The binder, a nanobody, covered a mostly helical surface of phosphoribosyl-ATP pyrophosphatase from Gammaproteobacteria, where aromatic and charged side chains lay beside a short loop. All structures and binding outcomes described here were computed, and none was measured in an assay.

Target sequence: MSEVLQQLARTLEARKGADAGESYVASLHHRGLNKILEKVGEEATEVILAAKDAGKDGGREALIGEVADLWFHCMVMLSHLDIDSGEVVQCLDRRMGVSGHAEKAARAPRDN

Starting binder: QVQLQESGGGLVQAGGSLRLSCAASGHTISSLSTGWFRQAPGKEREFVGAISWIGGSTSYADSVKDRFTISRDNAKNTVYLEMNNLKPEDTAVYYCAAGFVNFRRRRMQEGIEYWGQGTQVTVSS

Co-folded model of the target and the binder:
Amino acid sequence: MSEVLQQLARTLEARKGADAGESYVASLHHRGLNKILEKVGEEATEVILAAKDAGKDGGREALIGEVADLWFHCMVMLSHLDIDSGEVVQCLDRRMGVSGHAEKAARAPRDN
Amino acid sequence: QVQLQESGGGLVQAGGSLRLSCAASGHTISSLSTGWFRQAPGKEREFVGAISWIGGSTSYADSVKDRFTISRDNAKNTVYLEMNNLKPEDTAVYYCAAGFVNFRRRRMQEGIEYWGQGTQVTVSS
Repeated sequence: MSEVLQQLARTLEARKGADAGESYVASLHHRGLNKILEKVGEEATEVILAAKDAGKDGGREALIGEVADLWFHCMVMLSHLDIDSGEVVQCLDRRMGVSGHAEKAARAPRDN
Repeated sequence: QVQLQESGGGLVQAGGSLRLSCAASGHTISSLSTGWFRQAPGKEREFVGAISWIGGSTSYADSVKDRFTISRDNAKNTVYLEMNNLKPEDTAVYYCAAGFVNFRRRRMQEGIEYWGQGTQVTVSS
């Protein structure tokens, strides 16, 4: 999961400089922050609508797709503002536990 | 980078059939959402159909429904467009397109990140 998000983040950075007439990512950056925020809000609404229908045939796949589209646009937003999406992952990691007390990944956590 | 290369275009008589291929290359990522667009002389590029990588669901423009079929070979990273019962109005340059968001849900013009070079299909009457 983290590797996929890292690869997507690298791709979004590379596509930032592409032709805005042909690249969706480049077009979003060219049109600016307000357009990107519009898409974030729109995708959030689509997620809500898809979630209400998740129990129907194909509803699960539709919901997964809308959540993926929302994550994509959030990452474009962060890229536009020069924020590394890895910082969001780190924020969630801190909330999940005492990651600041744990030594490098191969070692057990310590007591307070 | 994803790169898309169409092949299989040509001249065909009305009522005939033709199969287009779109081979994708680049990173290890299979095609995200993949679709076909076409552009006749003097007209805007228009949606033909798409296939989702999640679940393989397909969608088509009304003008080609029941005549065209999209399929995918993930081992070859290739998407196909089988065109049957071709009509002169199907004459166009056909483009393969791919993107990170689902084409079907977005009316197919938004979300396209990569375009192929195009292949000419000419249907004679």

Numbering runs sequentially along each chain, not by an antibody scheme. At the start, most contacts came from the binder's CDR3 loop. Its Phe100 and Val101 lay against target Phe72, while its Arg105 and Glu110 paired with target Glu66 and Lys39, respectively. Binder residues 112 to 115 met target Arg15 and the stretch from Glu22 to Val25. In CDR2, binder Ile54 rested on target Glu61 and Ile64. Each trial made replacements in the incumbent, the best design so far.

## Trial 1

The binder took four replacements: glycine 55 to asparagine, glutamate 110 to valine, glycine 111 to glutamate and glutamate 113 to tryptophan. The variant came out far behind in the prediction, with no reliable placement on the target. Binder Glu113 had formed a salt bridge with target Arg15 and hydrogen bonds to Ser23 and the backbone of Tyr24 and Val25. Tryptophan cannot reproduce that network, a plausible cause, though the other replacements may have contributed.

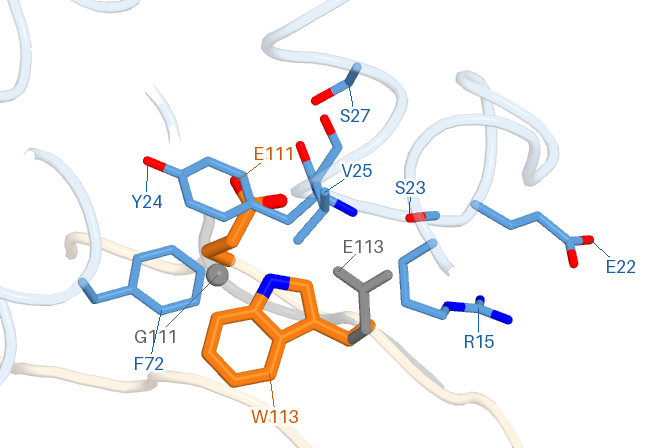
Glutamate 113 to tryptophan and glycine 111 to glutamate on the earlier pose, with old side chains gray, new ones orange and target residues, including Arg15 and Tyr24, blue. The close-ups each come from a single predicted structure, whose polar contacts are dashed; a bond that most other predictions lack is treated as absent in the text.

## Trial 2

Changing glycine 55 to leucine and phenylalanine 100 to tryptophan was predicted to weaken binding. Binder Leu55 gained packing against target Glu61, but Trp100 touched only target Phe72, whereas phenylalanine had also reached Leu8 and Thr11. The larger ring may have fitted this patch less well.

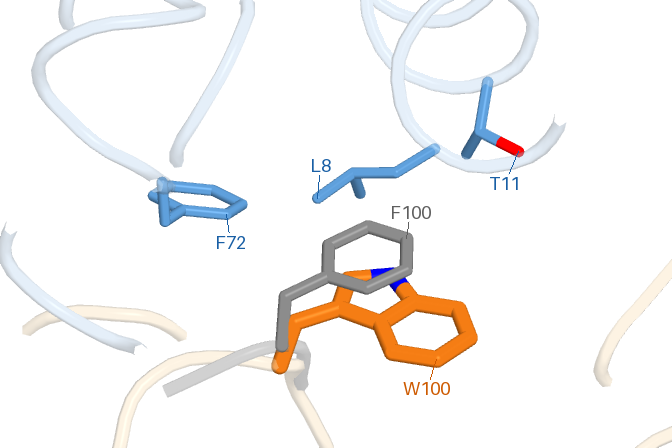
Phenylalanine 100 to tryptophan, beside target Leu8, Thr11 and Phe72.

## Trial 3

This trial combined valine 101 to isoleucine, arginine 106 to tryptophan, glycine 111 to phenylalanine and tyrosine 114 to aspartate. The modelled interface deteriorated sharply. Binder Ile101 and Phe111 both reached target Tyr24, Asp114 exchanged packing on target Arg15 for a salt bridge, and position 106 lost only a marginal contact with target Glu46. These contacts did not explain so large a loss.

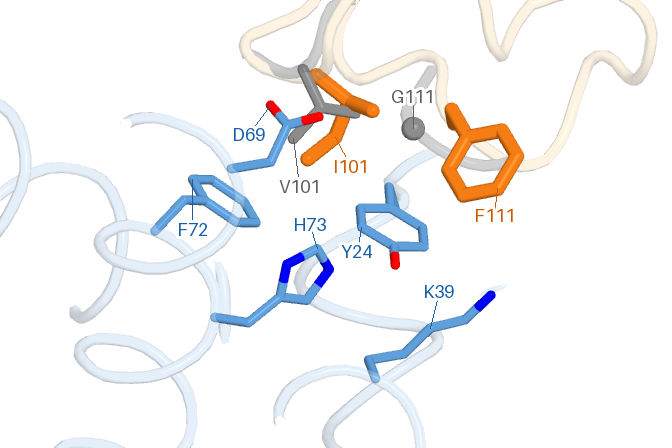
Valine 101 to isoleucine and glycine 111 to phenylalanine, near target Tyr24, Lys39, Asp69 and Phe72.

## Trial 4

Isoleucine 29 to valine and glycine 55 to threonine left the prediction essentially unchanged, so the incumbent stayed. Neither new side chain held a lasting contact with the target. Elsewhere, binder Arg104 gained salt bridges to target Glu43 and Asp69, without evident benefit.

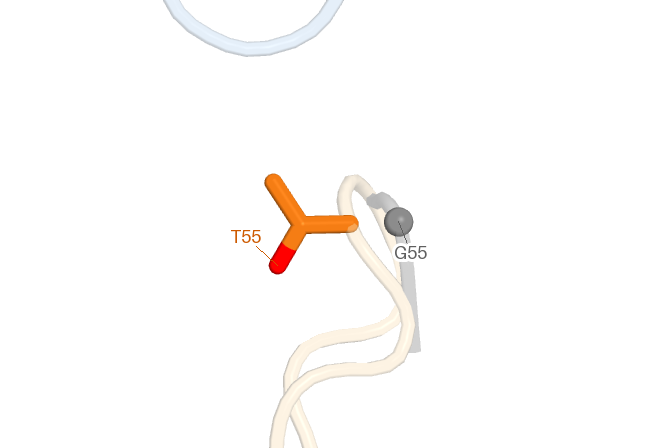
Glycine 55 to threonine, with the old binder laid onto the new pose.

## Trial 5

Serine 57 to aspartate was tried with glutamate 110 to aspartate, glycine 111 to methionine and glutamate 113 to histidine. Together they were predicted to weaken binding greatly, and no dependable pose emerged. Histidine removed the negative charge facing target Arg15, while binder Asp57 introduced one near target Glu61. Either could have hurt.

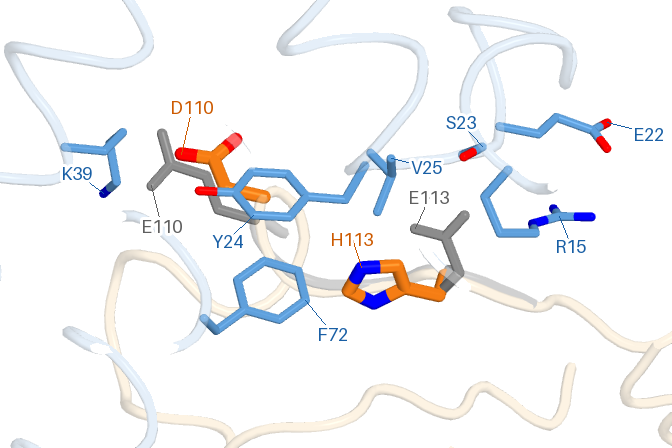
Glutamate 113 to histidine and glutamate 110 to aspartate on the earlier pose, near target Arg15, Tyr24 and Lys39.

## Trial 6

With isoleucine 29 to tyrosine, phenylalanine 100 to isoleucine, glutamate 113 to methionine and tyrosine 114 to arginine, the design fell far behind in the prediction. Its position on the target was uncertain. Binder Glu113 and Tyr114 had both engaged target Arg15, and a neutral chain and a positive one probably suited that arginine poorly.

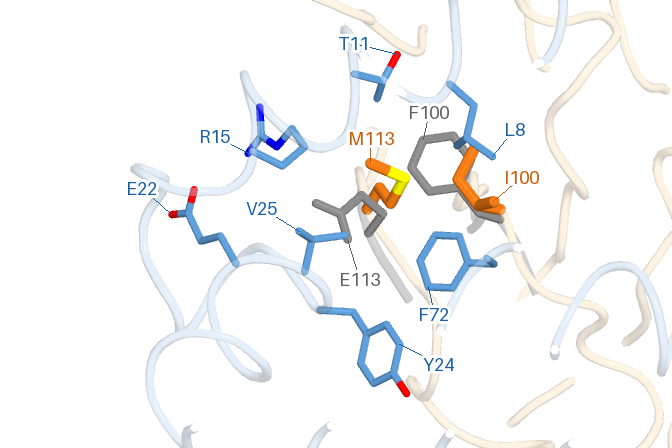
Glutamate 113 to methionine and phenylalanine 100 to isoleucine, with target Arg15, Tyr24 and Phe72.

## Trial 7

The replacements were isoleucine 112 to phenylalanine and glutamate 113 to asparagine. The modelled interface deteriorated severely, leaving no trustworthy pose. Asparagine can form hydrogen bonds but lacks glutamate's charge and reach. A bulky ring at binder position 112 may also have disturbed its backbone hydrogen bond with target Tyr24.

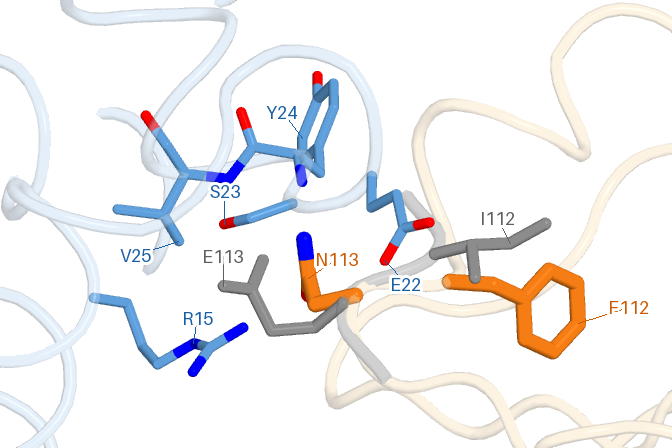
Glutamate 113 to asparagine and isoleucine 112 to phenylalanine on the earlier pose, beside target Arg15 and Glu22 through Val25.

## Trial 8

Asparagine 102 to tyrosine and glutamate 110 to aspartate came out about level in the prediction and were not kept. Binder Tyr102 lay against target Gly65 and made a backbone hydrogen bond to Asp69. The shorter Asp110 still touched target Tyr24 but lost the salt bridge to Lys39. Gain and loss may have cancelled.

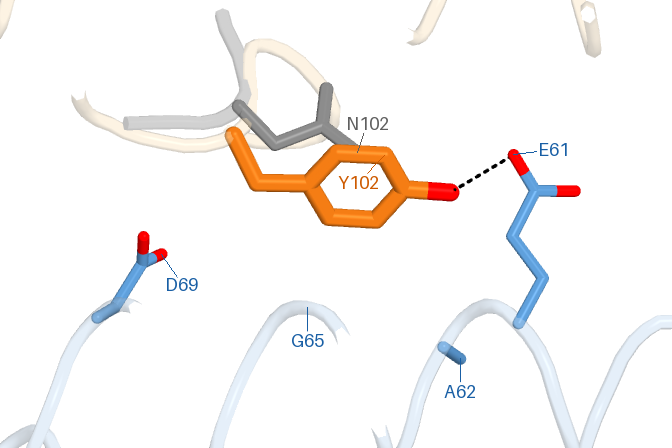
Asparagine 102 to tyrosine, near target Glu61, Gly65 and Asp69.

## Trial 9

After serine 57 to alanine and tyrosine 114 to isoleucine, the modelled interface deteriorated. Binder Ser57 had only grazed target Glu61, whereas Tyr114 had rested against target Arg15, and neither successor kept a contact. Aromatic rings pack well against arginine, making the lost tyrosine the likelier cause.

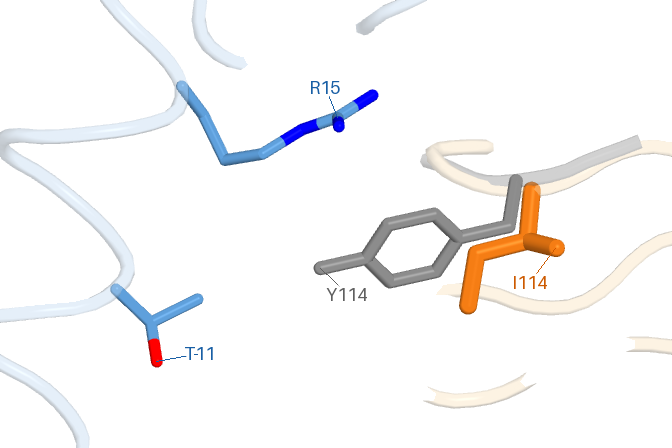
Tyrosine 114 to isoleucine, beside target Thr11 and Arg15.

## Trial 10

This variant carried isoleucine 29 to tryptophan, serine 57 to threonine, phenylalanine 100 to lysine and isoleucine 112 to glutamate. Predicted binding was much weaker, and the binder could not be placed reliably. In the old pose, binder Lys100 and Glu112 would have brought charges close to the nonpolar surface around target Phe72 and Tyr24, where shedding water would probably be costly.

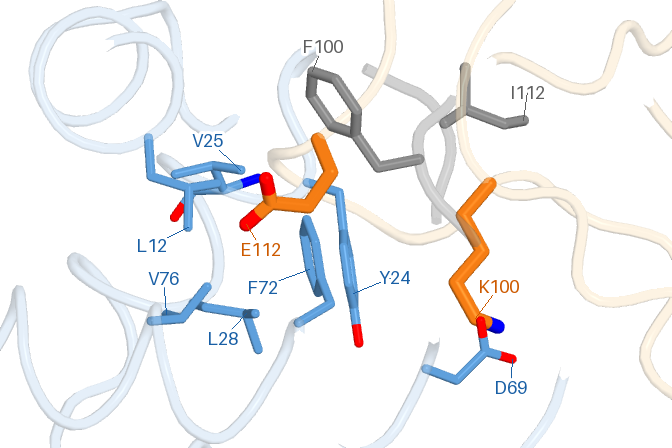
Phenylalanine 100 to lysine and isoleucine 112 to glutamate on the earlier pose, near target Leu12, Tyr24, Val25 and Phe72.

## Trial 11

Isoleucine 29 to glutamine, glycine 55 to arginine, arginine 106 to asparagine and isoleucine 112 to arginine came out far behind in the prediction. No convincing pose remained. Of the original binder residues, only Ile112 had a firm contact, through its backbone to target Tyr24. A long, charged side chain there may have upset that pairing.

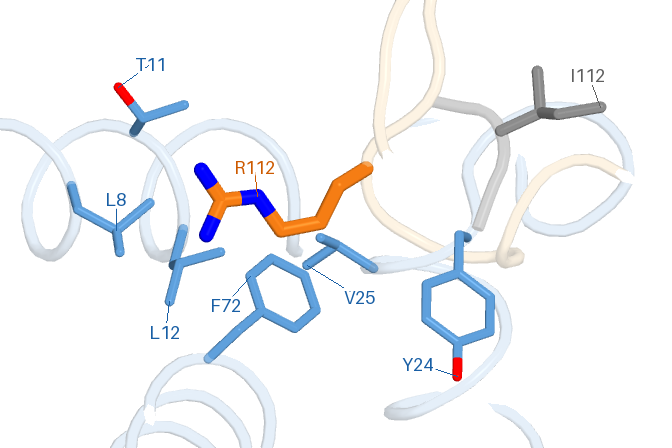
Isoleucine 112 to arginine on the earlier pose, with target Leu12, Tyr24, Val25 and Phe72.

## Trial 12

Glycine 55 to alanine was combined with phenylalanine 100 to valine, glycine 111 to serine and tyrosine 114 to phenylalanine. The set was predicted to weaken binding markedly, and the pose became uncertain. Binder Val100 may have been too short to cover target Phe72, but no single replacement could be blamed.

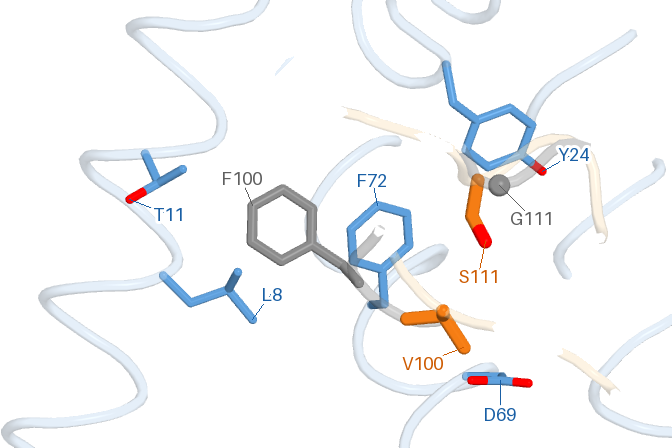
Phenylalanine 100 to valine and glycine 111 to serine on the earlier pose, near target Leu8, Tyr24 and Phe72.

## Trial 13

The binder took serine 30 to isoleucine, phenylalanine 100 to leucine, glycine 111 to glutamate and isoleucine 112 to valine. The modelled interface improved, and all four passed into the new incumbent.

Where glycine had only brushed target Tyr24, binder Glu111 lay against the ring and took over the salt bridge to target Lys39 from binder Glu110. Leu100 kept contact with target Phe72 while giving up Leu8 and Thr11, Val112 preserved the backbone bond to target Tyr24, and Ile30 made no lasting contact. Glu111 was a plausible source of the gain, though it was not tested alone and had not rescued trial 1.

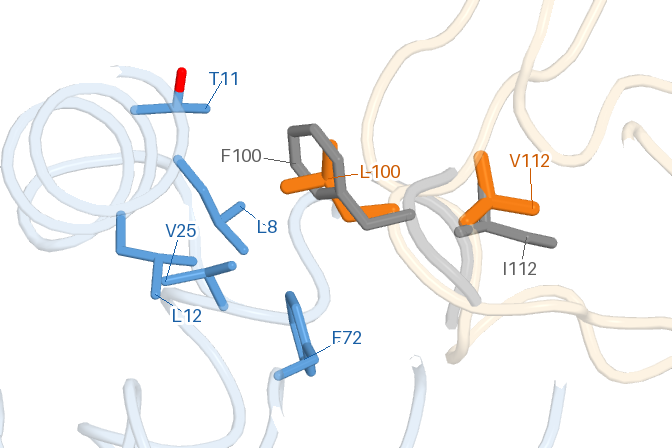
Phenylalanine 100 to leucine and isoleucine 112 to valine, with target Leu8, Leu12, Val25 and Phe72.

## Trial 14

Glycine 99 to serine and valine 101 to threonine were predicted to strengthen binding, and both were carried forward. Binder Ser99 had no stable target contact. Thr101 stayed on target Phe72 but no longer packed against Tyr24 or Asp69, while binder Asn102 gained a backbone hydrogen bond to that aspartate. Threonine, shaped like valine but polar, may have suited the acidic neighbor better, or serine may have steadied the loop.

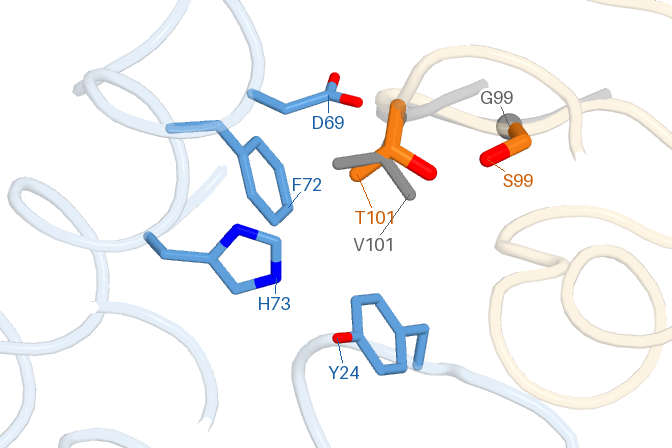
Valine 101 to threonine and glycine 99 to serine, near target Tyr24, Asp69, Phe72 and His73.

## Trial 15

Isoleucine 29 to serine and asparagine 102 to threonine made no clear difference to the prediction, and the incumbent stood. Binder Ser29 stayed out of contact, while Thr102 kept the backbone bond to target Asp69 and added one from its side chain. Binder Arg105 paired with target Glu66 as Arg104 lost target Glu43, perhaps an even exchange.

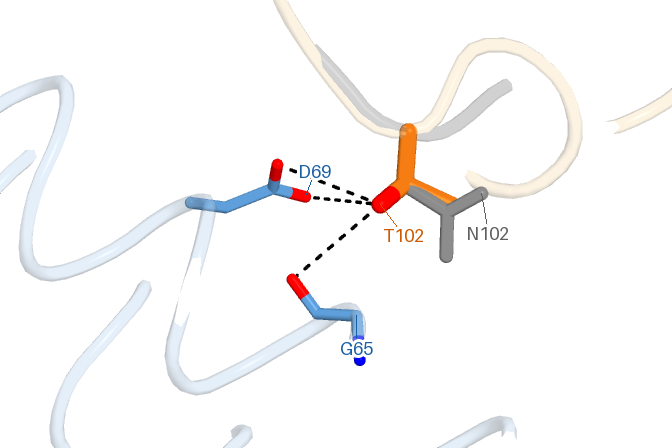
Asparagine 102 to threonine, beside target Gly65 and Asp69.

## Trial 16

With asparagine 102 to serine and glutamate 113 to aspartate, the modelled interface deteriorated greatly. Binder Ser102 bonded to target Asp69 as threonine had, and Asp113 retained the links to target Arg15, Ser23, Tyr24 and Val25, so these contacts did not explain the loss. The shorter acid may have shifted the loop, since binder Arg105 now paired with target Glu42 and sat near the like charge of Lys39.

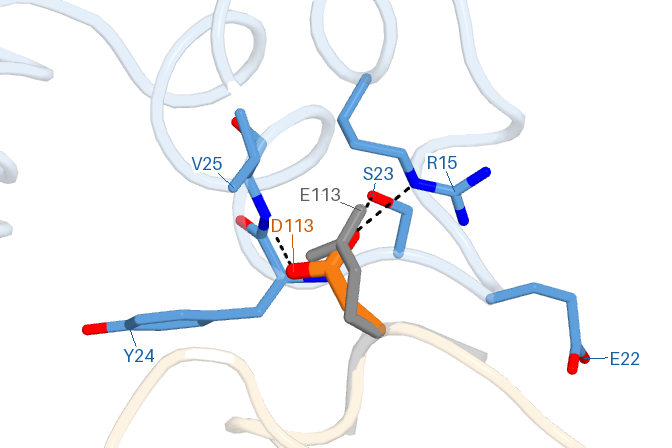
Glutamate 113 to aspartate, with target Arg15 and Glu22 through Val25.

## Trial 17

Leucine 100 to proline and arginine 104 to serine put the variant behind the incumbent in the prediction. Binder Pro100 still touched target Phe72, but Ser104 lost the salt bridges to target Glu43 and Glu66. New pairings of binder Arg105 with target Glu46 and Glu66 apparently did not compensate. The lost charge, proline's constraint on the backbone, or both could have been responsible.

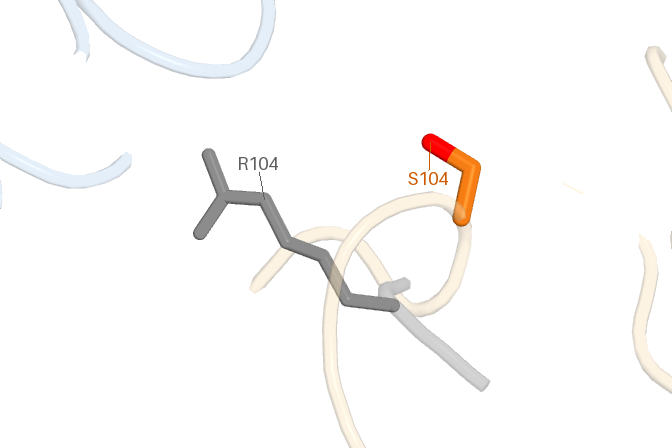
Arginine 104 to serine, with the old binder laid onto the new pose.

## The resulting design

The best design overall was that of trial 14, which came out ahead of the start with a moderately confident predicted interface. It carried serine 30 to isoleucine, glycine 99 to serine, phenylalanine 100 to leucine, valine 101 to threonine, glycine 111 to glutamate and isoleucine 112 to valine.

Final binder: QVQLQESGGGLVQAGGSLRLSCAASGHTIISLSTGWFRQAPGKEREFVGAISWIGGSTSYADSVKDRFTISRDNAKNTVYLEMNNLKPEDTAVYYCAASLTNFRRRRMQEEVEYWGQGTQVTVSS

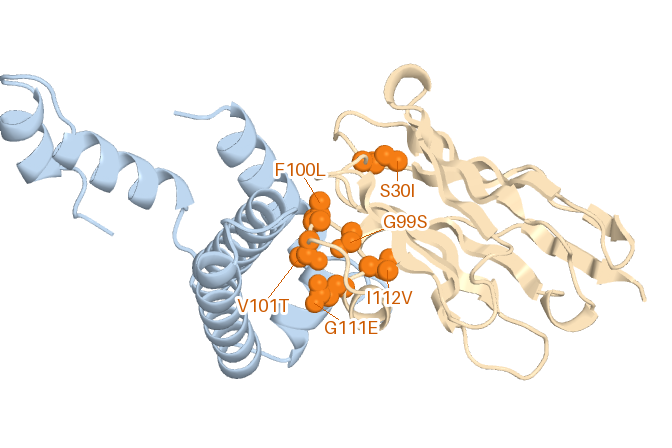
The whole final complex, with the target pale blue, the binder pale orange and side chains that differ from the start as orange spheres.

## What the predictions favored

The predictions most consistently favored glutamate at binder position 113, facing target Arg15 and Ser23 through Val25. Every variant that replaced it fell far behind, even with aspartate, although each also carried other replacements. Beside it, they favored tyrosine at 114 against target Arg15, and valine or isoleucine at 112, with its backbone bonded to target Tyr24.

Target Phe72 was best served by leucine or phenylalanine at binder position 100 and a small branched residue, threonine or valine, at 101. The leading design also matched charges, setting binder Glu111 against target Lys39 and binder Arg104 against target Glu43 and Glu66. Binder positions 29, 55 and 102 tolerated some change, while Ile54 kept its packing but was never tested.

The predictions argued against charged or aromatic residues at binder position 112, lysine or tryptophan at 100, and any departure from glutamate at 113. Extra contacts alone did not reliably improve predicted binding.